Side-chain swaps in a minibinder against an Enterococcus DUF3958 protein

A histidine sat midway along the binding site, where polar side chains mingled with leucines, isoleucines and phenylalanines on a largely helical surface. The target was a DUF3958 family protein from Enterococcus, possibly a single domain of it, and the binder was a 73-residue miniprotein. All structures and binding outcomes described here were computed, and none was measured.

Target sequence: MENREEHINKKLSQLTADQEMNRKQRWRLEELERDCQRLSMQHEAFLSEIIQTTQDKKSIHYFSEMEEEIVHLHKRNFSDLEDKKESLQAEAKELIHSENALLQERKDNQLLE

Starting binder sequence: MSIEESAKFLKIYFFAKQLFLEFYKIDGDPTHESPEELLEWYEEFVDDDDDEDDDDIEIFFEAFKEFYEAFIK

Modelled complex:
Amino acid sequence: MENREEHINKKLSQLTADQEMNRKQRWRLEELERDCQRLSMQHEAFLSEIIQTTQDKKSIHYFSEMEEEIVHLHKRNFSDLEDKKESLQAEAKELIHSENALLQERKDNQLLE
Amino acid sequence: MSIEESAKFLKIYFFAKQLFLEFYKIDGDPTHESPEELLEWYEEFVDDDDDEDDDDIEIFFEAFKEFYEAFIK
Repeated sequence: MENREEHINKKLSQLTADQEMNRKQRWRLEELERDCQRLSMQHEAFLSEIIQTTQDKKSIHYFSEMEEEIVHLHKRNFSDLEDKKESLQAEAKELIHSENALLQERKDNQLLE
Repeated sequence: MSIEESAKFLKIYFFAKQLFLEFYKIDGDPTHESPEELLEWYEEFVDDDDDEDDDDIEIFFEAFKEFYEAFIK
């Protein structure tokens, strides 16, 4: 079937593809994080503008209650972003360790042959 | 709901509410805005690269209507 070096090289090729995918996912996550931060700032600015625009205490109270769900959504988004960021960073480190192990295995195999 | 779906909802939601507030500051009563006029503003907001979804348009109109009912009534 395959010799050992061919097998190792196939694994290295797949690992390279996995590392590329991980980098793209981390880039996309950073873009999404910037969007969520911008949206959170817009929410705070909007609430400030509502308070400045209306003097009616009933309207202010109603908006405060309505906006509680929006605050929860922002908090959930940032929590999920942190979880996904940690997962992708852990994956990146695992892929580097796997790459180093395969490179050492190939070097050891070449010395035996 | 994914983070991407949630962020899209928030973008549309805030656009609708910000648009309402701008009309309120100008006219004092945004009930004079027709659905056709509101749709024109929404369509200018939507990126040309994005496909319009009936659900996205519904989020816009529901957010505008919700804010109108809360603010006027």

The binder began with its first helix lying along the site, from target L32 and L81 at one end to target T53 at the other. Its third helix covered target I50, Y62, F63 and M66. Each variant was built on the best design so far, called the incumbent, and its swaps were carried forward only if it displaced that design.

Variant 1. F14Q/L21I/Y24H/F67L changed four large binder residues. F14 had rested against target L39, H43 and I70, L21 against target F46, E49, I50 and T53, Y24 against target T53, and F67 against target F46, I50 and F63. Under these swaps, predicted affinity hardly moved, and the starting design remained the incumbent. Q14 met target Q42 and hydrogen-bonded to its backbone. H24 kept target T53, I21 lost it, and L67 retained only target F63. Gains and losses may have cancelled, but their separate effects could not be told apart.

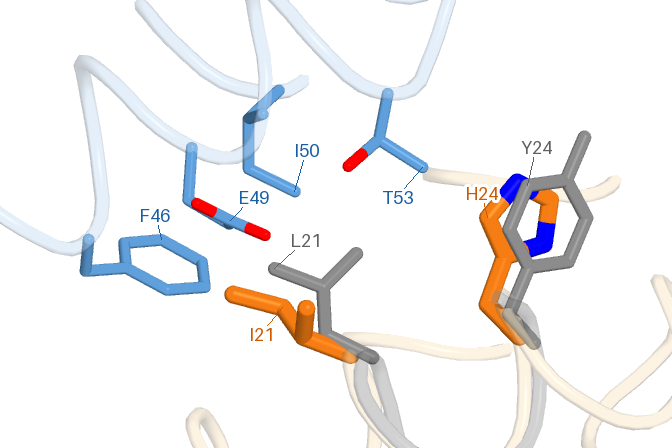
L21I and Y24H are shown beside target F46, E49, I50 and T53, with old side chains in gray, new ones in orange and target residues in blue. In every panel, a dashed line is a polar contact in that particular model; the discussion ignores those that don't recur across predictions.

Variant 2. F14V replaced the binder ring that lay against target L39, H43 and I70 with a small branched side chain. In the computational screen, this swap was predicted to strengthen binding, and the variant became the incumbent. V14 sat against target Q42 and H43. Elsewhere, binder K11 lost its salt bridge to target D35 and binder Q18 its hydrogen bond to target E49. The contacts did not readily explain the gain, although a smaller nonpolar group may have let the helix settle more comfortably.

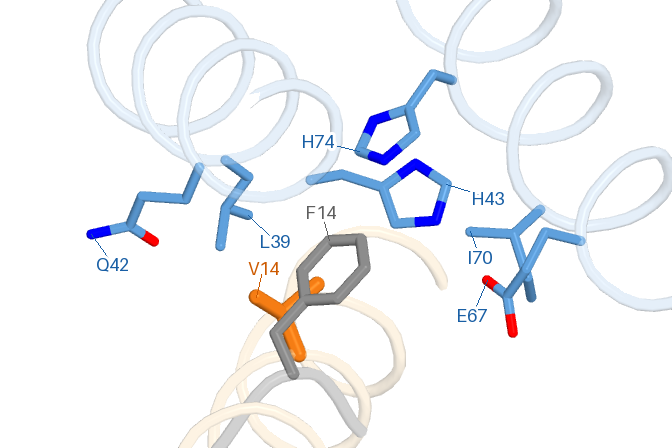
F14V is shown with target L39, Q42, H43 and I70.

Variant 3. L21K/Y24Q/A70S/F71Y made four binder positions more polar. L21 had touched target F46, E49, I50 and T53, Y24 target T53, A70 target Y62 and M66, and F71 target I50. Scoring the combination suggested much poorer binding, and it was discarded. The model could not place the binder reliably, so there were no new contacts to inspect. Burying charged or polar groups costs them their water, a plausible penalty against this largely nonpolar patch, though no single swap could be blamed.

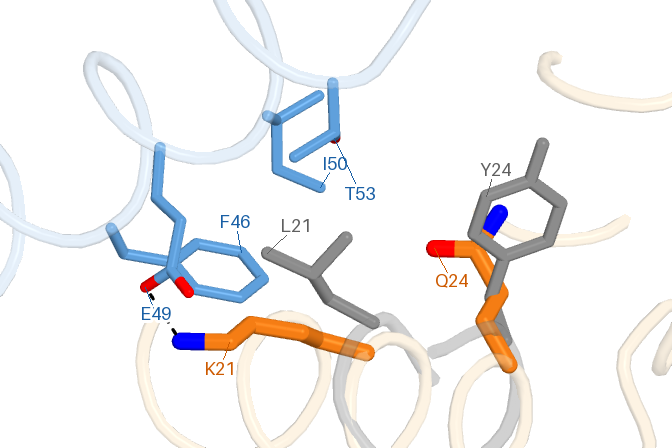
L21K and Y24Q are shown with target F46, E49, I50 and T53.

Variant 4. Y13I/V14L/A70V installed three aliphatic side chains. Binder Y13 had hydrogen-bonded to target E67 and leaned on target I70, V14 had met target Q42 and H43, and A70 had touched target Y62 and M66. When assessed, this variant was predicted to outperform the incumbent, and it took over. I13 now lay against target H43, L14 kept both partners of the valine, and V70 met target S59 and Y62. Closer nonpolar packing around the histidine may have outweighed the lost hydrogen bond, but the credit belonged to the three swaps together.

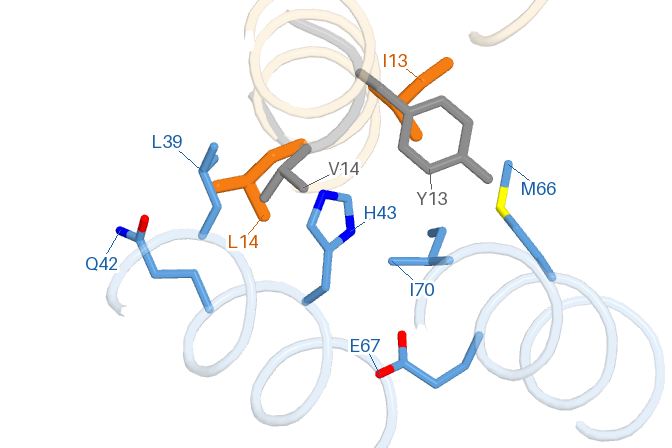
V14L and Y13I are shown with target Q42, H43, E67 and I70.

Variant 5. E4Y exchanged an acid near the binder's N terminus, then in contact with target L32, for an aromatic residue. Its effect in the model was to reduce binding sharply, and E4 stayed. Y4 still touched target L32, while binder I3 lost target N77, a small change for so large a drop. E4 had formed a salt bridge with target R28 in the starting design, so its charge may have mattered. A negative charge also tends to stabilize the first turn of a helix.

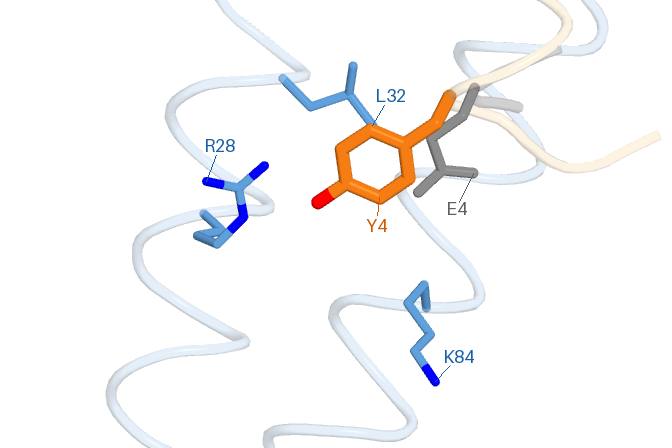
E4Y is shown with target R28, L32 and K84.

Variant 6. K25Y replaced a binder lysine that lay against target E49 and formed a salt bridge with it. The model suggested that this swap severely hindered recognition of the target, and it was dropped. No dependable arrangement of the complex emerged. Tyrosine cannot supply a positive charge, so loss of the ion pair was the likeliest cause, perhaps aggravated by the bulk of the ring.

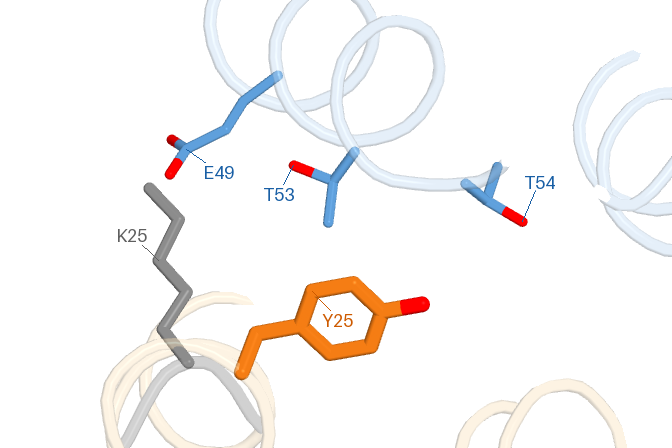
K25Y is shown with target E49, T53 and T54.

Variant 7. L14T put a short, hydroxyl-bearing side chain where the binder's leucine had covered target Q42 and H43. With this swap, predicted affinity fell steeply, and L14 was retained. T14 only grazed target L39 and Q42, and binder I3 lost target N77. Size alone was an unlikely explanation, since the similarly shaped valine had done well in an earlier background. Threonine was probably both too short to make a useful polar contact, as glutamine had, and too polar to stand in for valine.

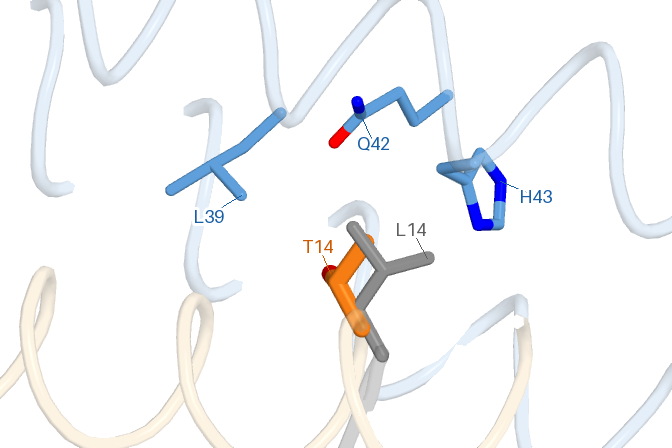
L14T is shown with target L39, Q42 and H43.

Variant 8. I3L/A7I/K17L altered three positions on the binder's first helix. I3 had touched target L32, N77, D80 and L81, and A7 had only brushed target L32, C36, L39 and N77. K17 had hydrogen-bonded to target H43 while lying against target F46 and M66. The screen predicted greatly weakened binding, and the incumbent stood. The binder shifted on the target: L3 kept target N77 and L81, I7 met target L32 and C36, and L17 reached a broad patch including target L47, I50 and F63. Binder L10 lost target I70, and binder F67 lost target F63. Extra nonpolar contact at position 17 evidently did not ensure a better fit, and the lost lysine hydrogen bond was one possible culprit.

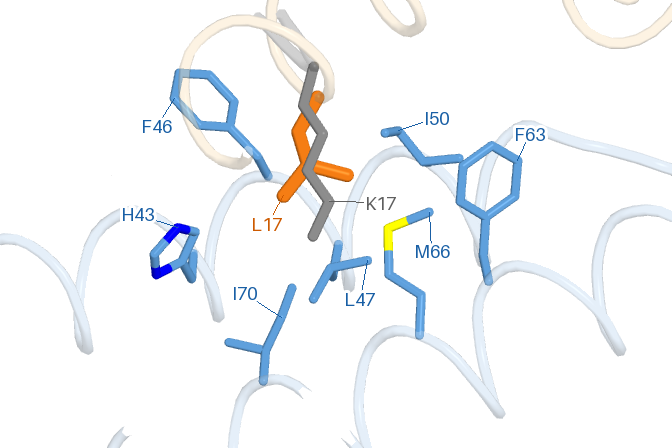
K17L is shown with target H43, F46, L47, I50, F63 and M66.

Variant 9. E4L offered target L32 a leucine in place of the binder glutamate that touched it. Scoring pointed to far poorer binding, and the swap was rejected. The model found no trustworthy docking for the variant. Two different uncharged replacements had now each lowered the prediction on their own, which suggested that the acid contributed more than its modest contact revealed.

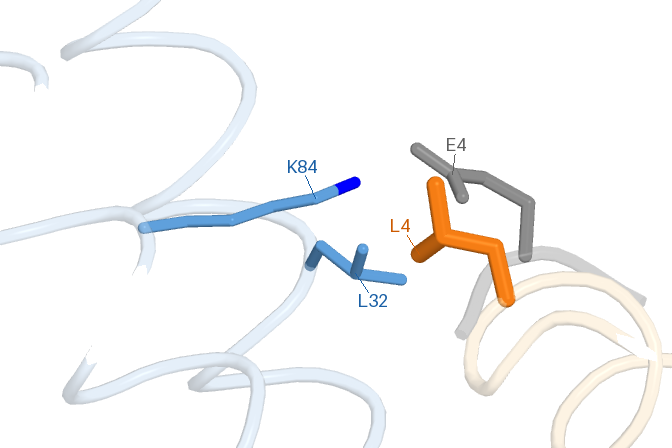
E4L, laid onto the earlier design's pose, is shown with target L32 and K84.

Variant 10. A7G/I13V/K17M trimmed two binder side chains and neutralized a third. A7 had lightly touched the area around target C36 and L39, I13 had rested on target H43, and K17 had met target H43, F46 and M66. On assessment, the variant was predicted to fall far short of the incumbent and was set aside. Its position on the target was left uncertain. Glycine may have loosened the helix, valine offered less surface, and methionine could not reproduce the lysine's hydrogen bond to the histidine. Any of these could have contributed.

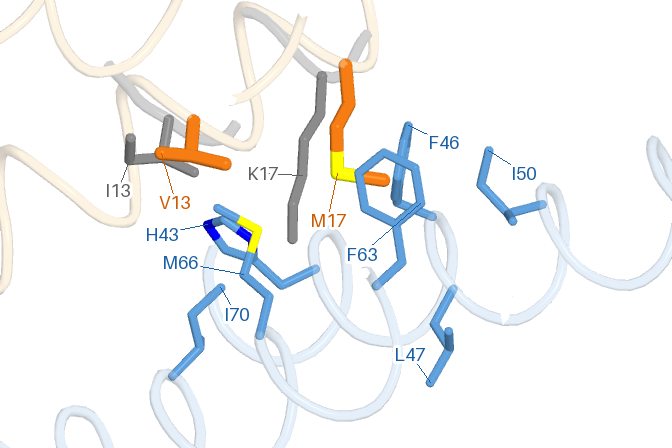
K17M and I13V, laid onto the earlier design's pose, are shown with target H43, F46 and M66.

Variant 11. E4K/L10I/I13V/E66Q combined a charge reversal with three conservative swaps. Binder E4 had touched target L32, and I13 target H43. L10 had lain against target I70 and L73 and made a backbone hydrogen bond with target H43, while E66 had hydrogen-bonded to target Y62. The net effect was a large reduction in modelled binding, so none was kept. K4 scarcely reached target L32, I10 met target I70, L73 and H74, V13 moved to target I70, and Q66 moved to target M66. Both hydrogen bonds disappeared. Removal of the acid at position 4 might alone have sufficed, so the other swaps could not be judged separately.

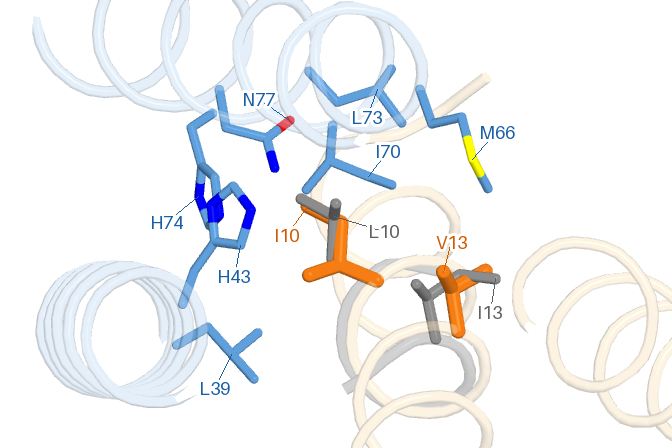
L10I and I13V are shown with target H43, I70, L73 and H74.

Variant 12. L10V/L21A/F67Y/F71I reshaped four hydrophobic binder residues. L10 had contacted target H43, I70 and L73, L21 target F46 and E49, F67 target Y62, F63 and M66, and F71 target I50, T54 and S59. The model indicated badly impaired recognition, and the incumbent held. It yielded no credible binding geometry. Three of the swaps removed nonpolar bulk and the fourth added a hydroxyl, so the interface was probably underfilled in several places at once.

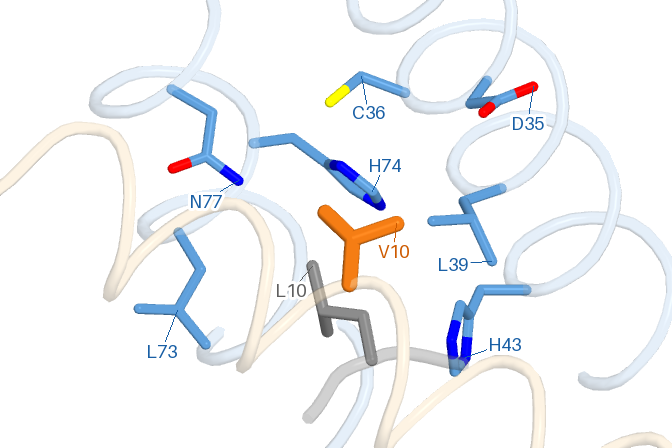
L10V, laid onto the earlier design's pose, is shown with target L39, H43, L73 and H74.

Variant 13. L10D placed an acid at the binder position that sat against target I70 and L73. Under this swap, computed affinity dropped a long way, and L10 remained. The complex could not be modelled with any assurance. A short carboxylate between two aliphatic side chains would shed water with little compensation, and aspartate is also a poor helix former.

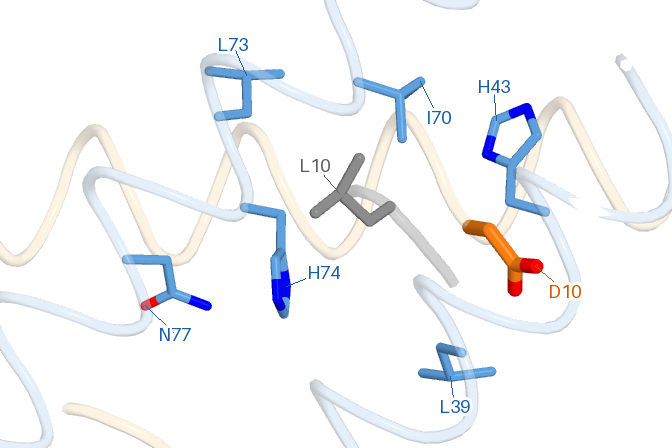
L10D is shown with target L39, H43, I70 and L73.

Variant 14. K73S changed the binder's last residue, a loop lysine with no persistent target contact. In the screen it was predicted to strengthen binding, and the variant became the incumbent. S73 formed a backbone hydrogen bond with target K58. Binder F20 gained target F63, and binder Y24 took over target T54 from binder F71, adding a hydrogen bond. Removing a positive charge near the target lysine may have allowed this end of the binder to approach more closely.

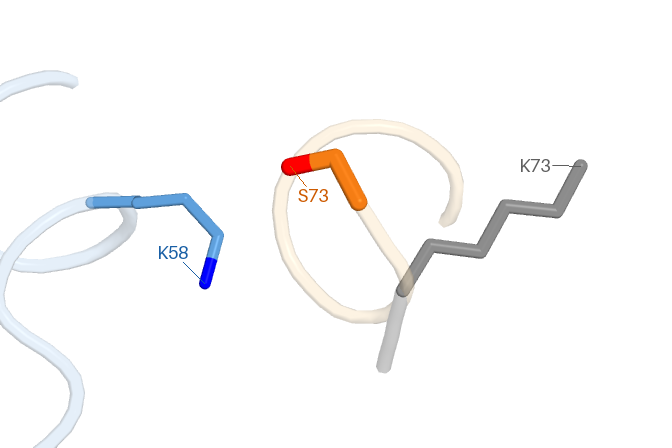
K73S is shown with target K58.

Variant 15. I3L/A7I/L38A/F67M touched all three binder helices. I3 had met target L32, N77, D80 and L81, A7 had skimmed target C36, L39 and N77, and F67 had rested on target Y62, F63 and M66. L38 had no lasting target contact. Scoring suggested better binding, and all four swaps were carried forward. L3 kept target N77 and L81, I7 reached target L32 and C36, M67 kept target Y62 and F63, and A38 stayed clear of the target. Binder K11 regained its salt bridge to target D35. Isoleucine may have filled space left by alanine, though no swap was isolated. Because I3L/A7I also appeared in variant 8, suspicion for that loss fell more heavily on K17L.

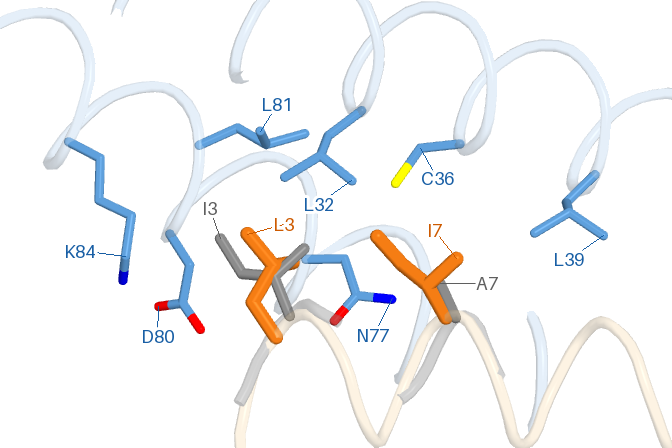
I3L and A7I are shown with target L32, C36, N77 and L81.

Variant 16. L21P introduced proline where the binder's leucine lay against target F46, E49 and T53. Once assessed, the variant was predicted to underperform the incumbent by a wide margin and was discarded. The model settled on no convincing complex. Proline lacks the amide hydrogen needed within a helix, so it probably distorted the main binding helix as well as removing the leucine's contacts.

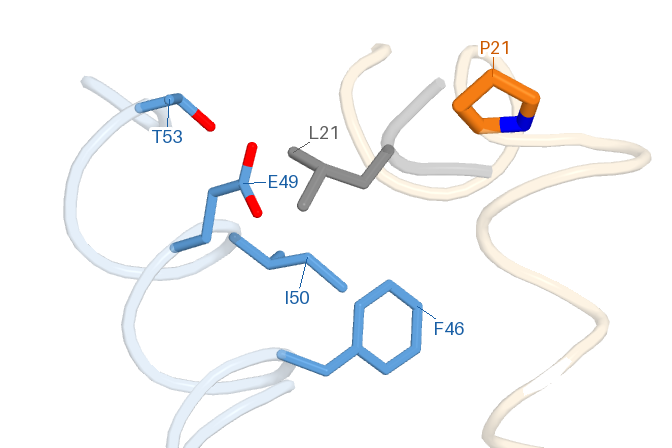
L21P is shown with target F46, E49, I50 and T53.

The best design overall was variant 15, which differed from the start by I3L/A7I/Y13I/F14L/L38A/F67M/A70V/K73S. It was predicted to bind far better than the starting design, and its interface was modelled with confidence.

Final binder sequence: MSLEESIKFLKIILFAKQLFLEFYKIDGDPTHESPEEALEWYEEFVDDDDDEDDDDIEIFFEAFKEMYEVFIS

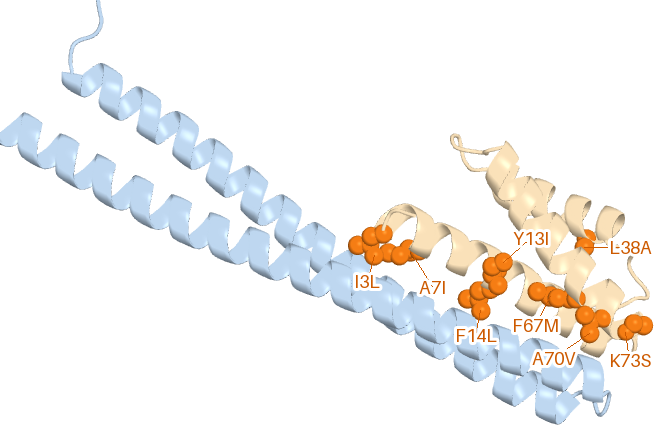
The final complex is shown with the target in pale blue, the binder in pale orange and the side chains that differ from the start as orange spheres.

Taken together, the predictions favored an aliphatic stripe along the binder's first helix. L10 lay against target I70 and L73, I13 and L14 gathered around target H43, and L21 covered target F46, E49 and T53. L3 and I7 extended the stripe to target L81, L32 and C36, although their support came only from combined swaps. At the other end, binder F20, M67 and V70 supplied nonpolar cover for target F63 and Y62.

The predictions also favored particular polar residues around that stripe: an acid at binder position 4, lysine at 25 facing target E49, serine rather than lysine at 73 beside target K58, and probably lysine at 17 to hydrogen-bond with target H43. Hydrogen bonds from binder S6 to target N77 and from binder Y24 to target T54, with the salt bridge from binder K11 to target D35, completed the modelled interface. The changes to avoid were aspartate at 10, threonine at 14, proline at 21, and trading the charged residues at 4 or 25 for hydrophobic ones.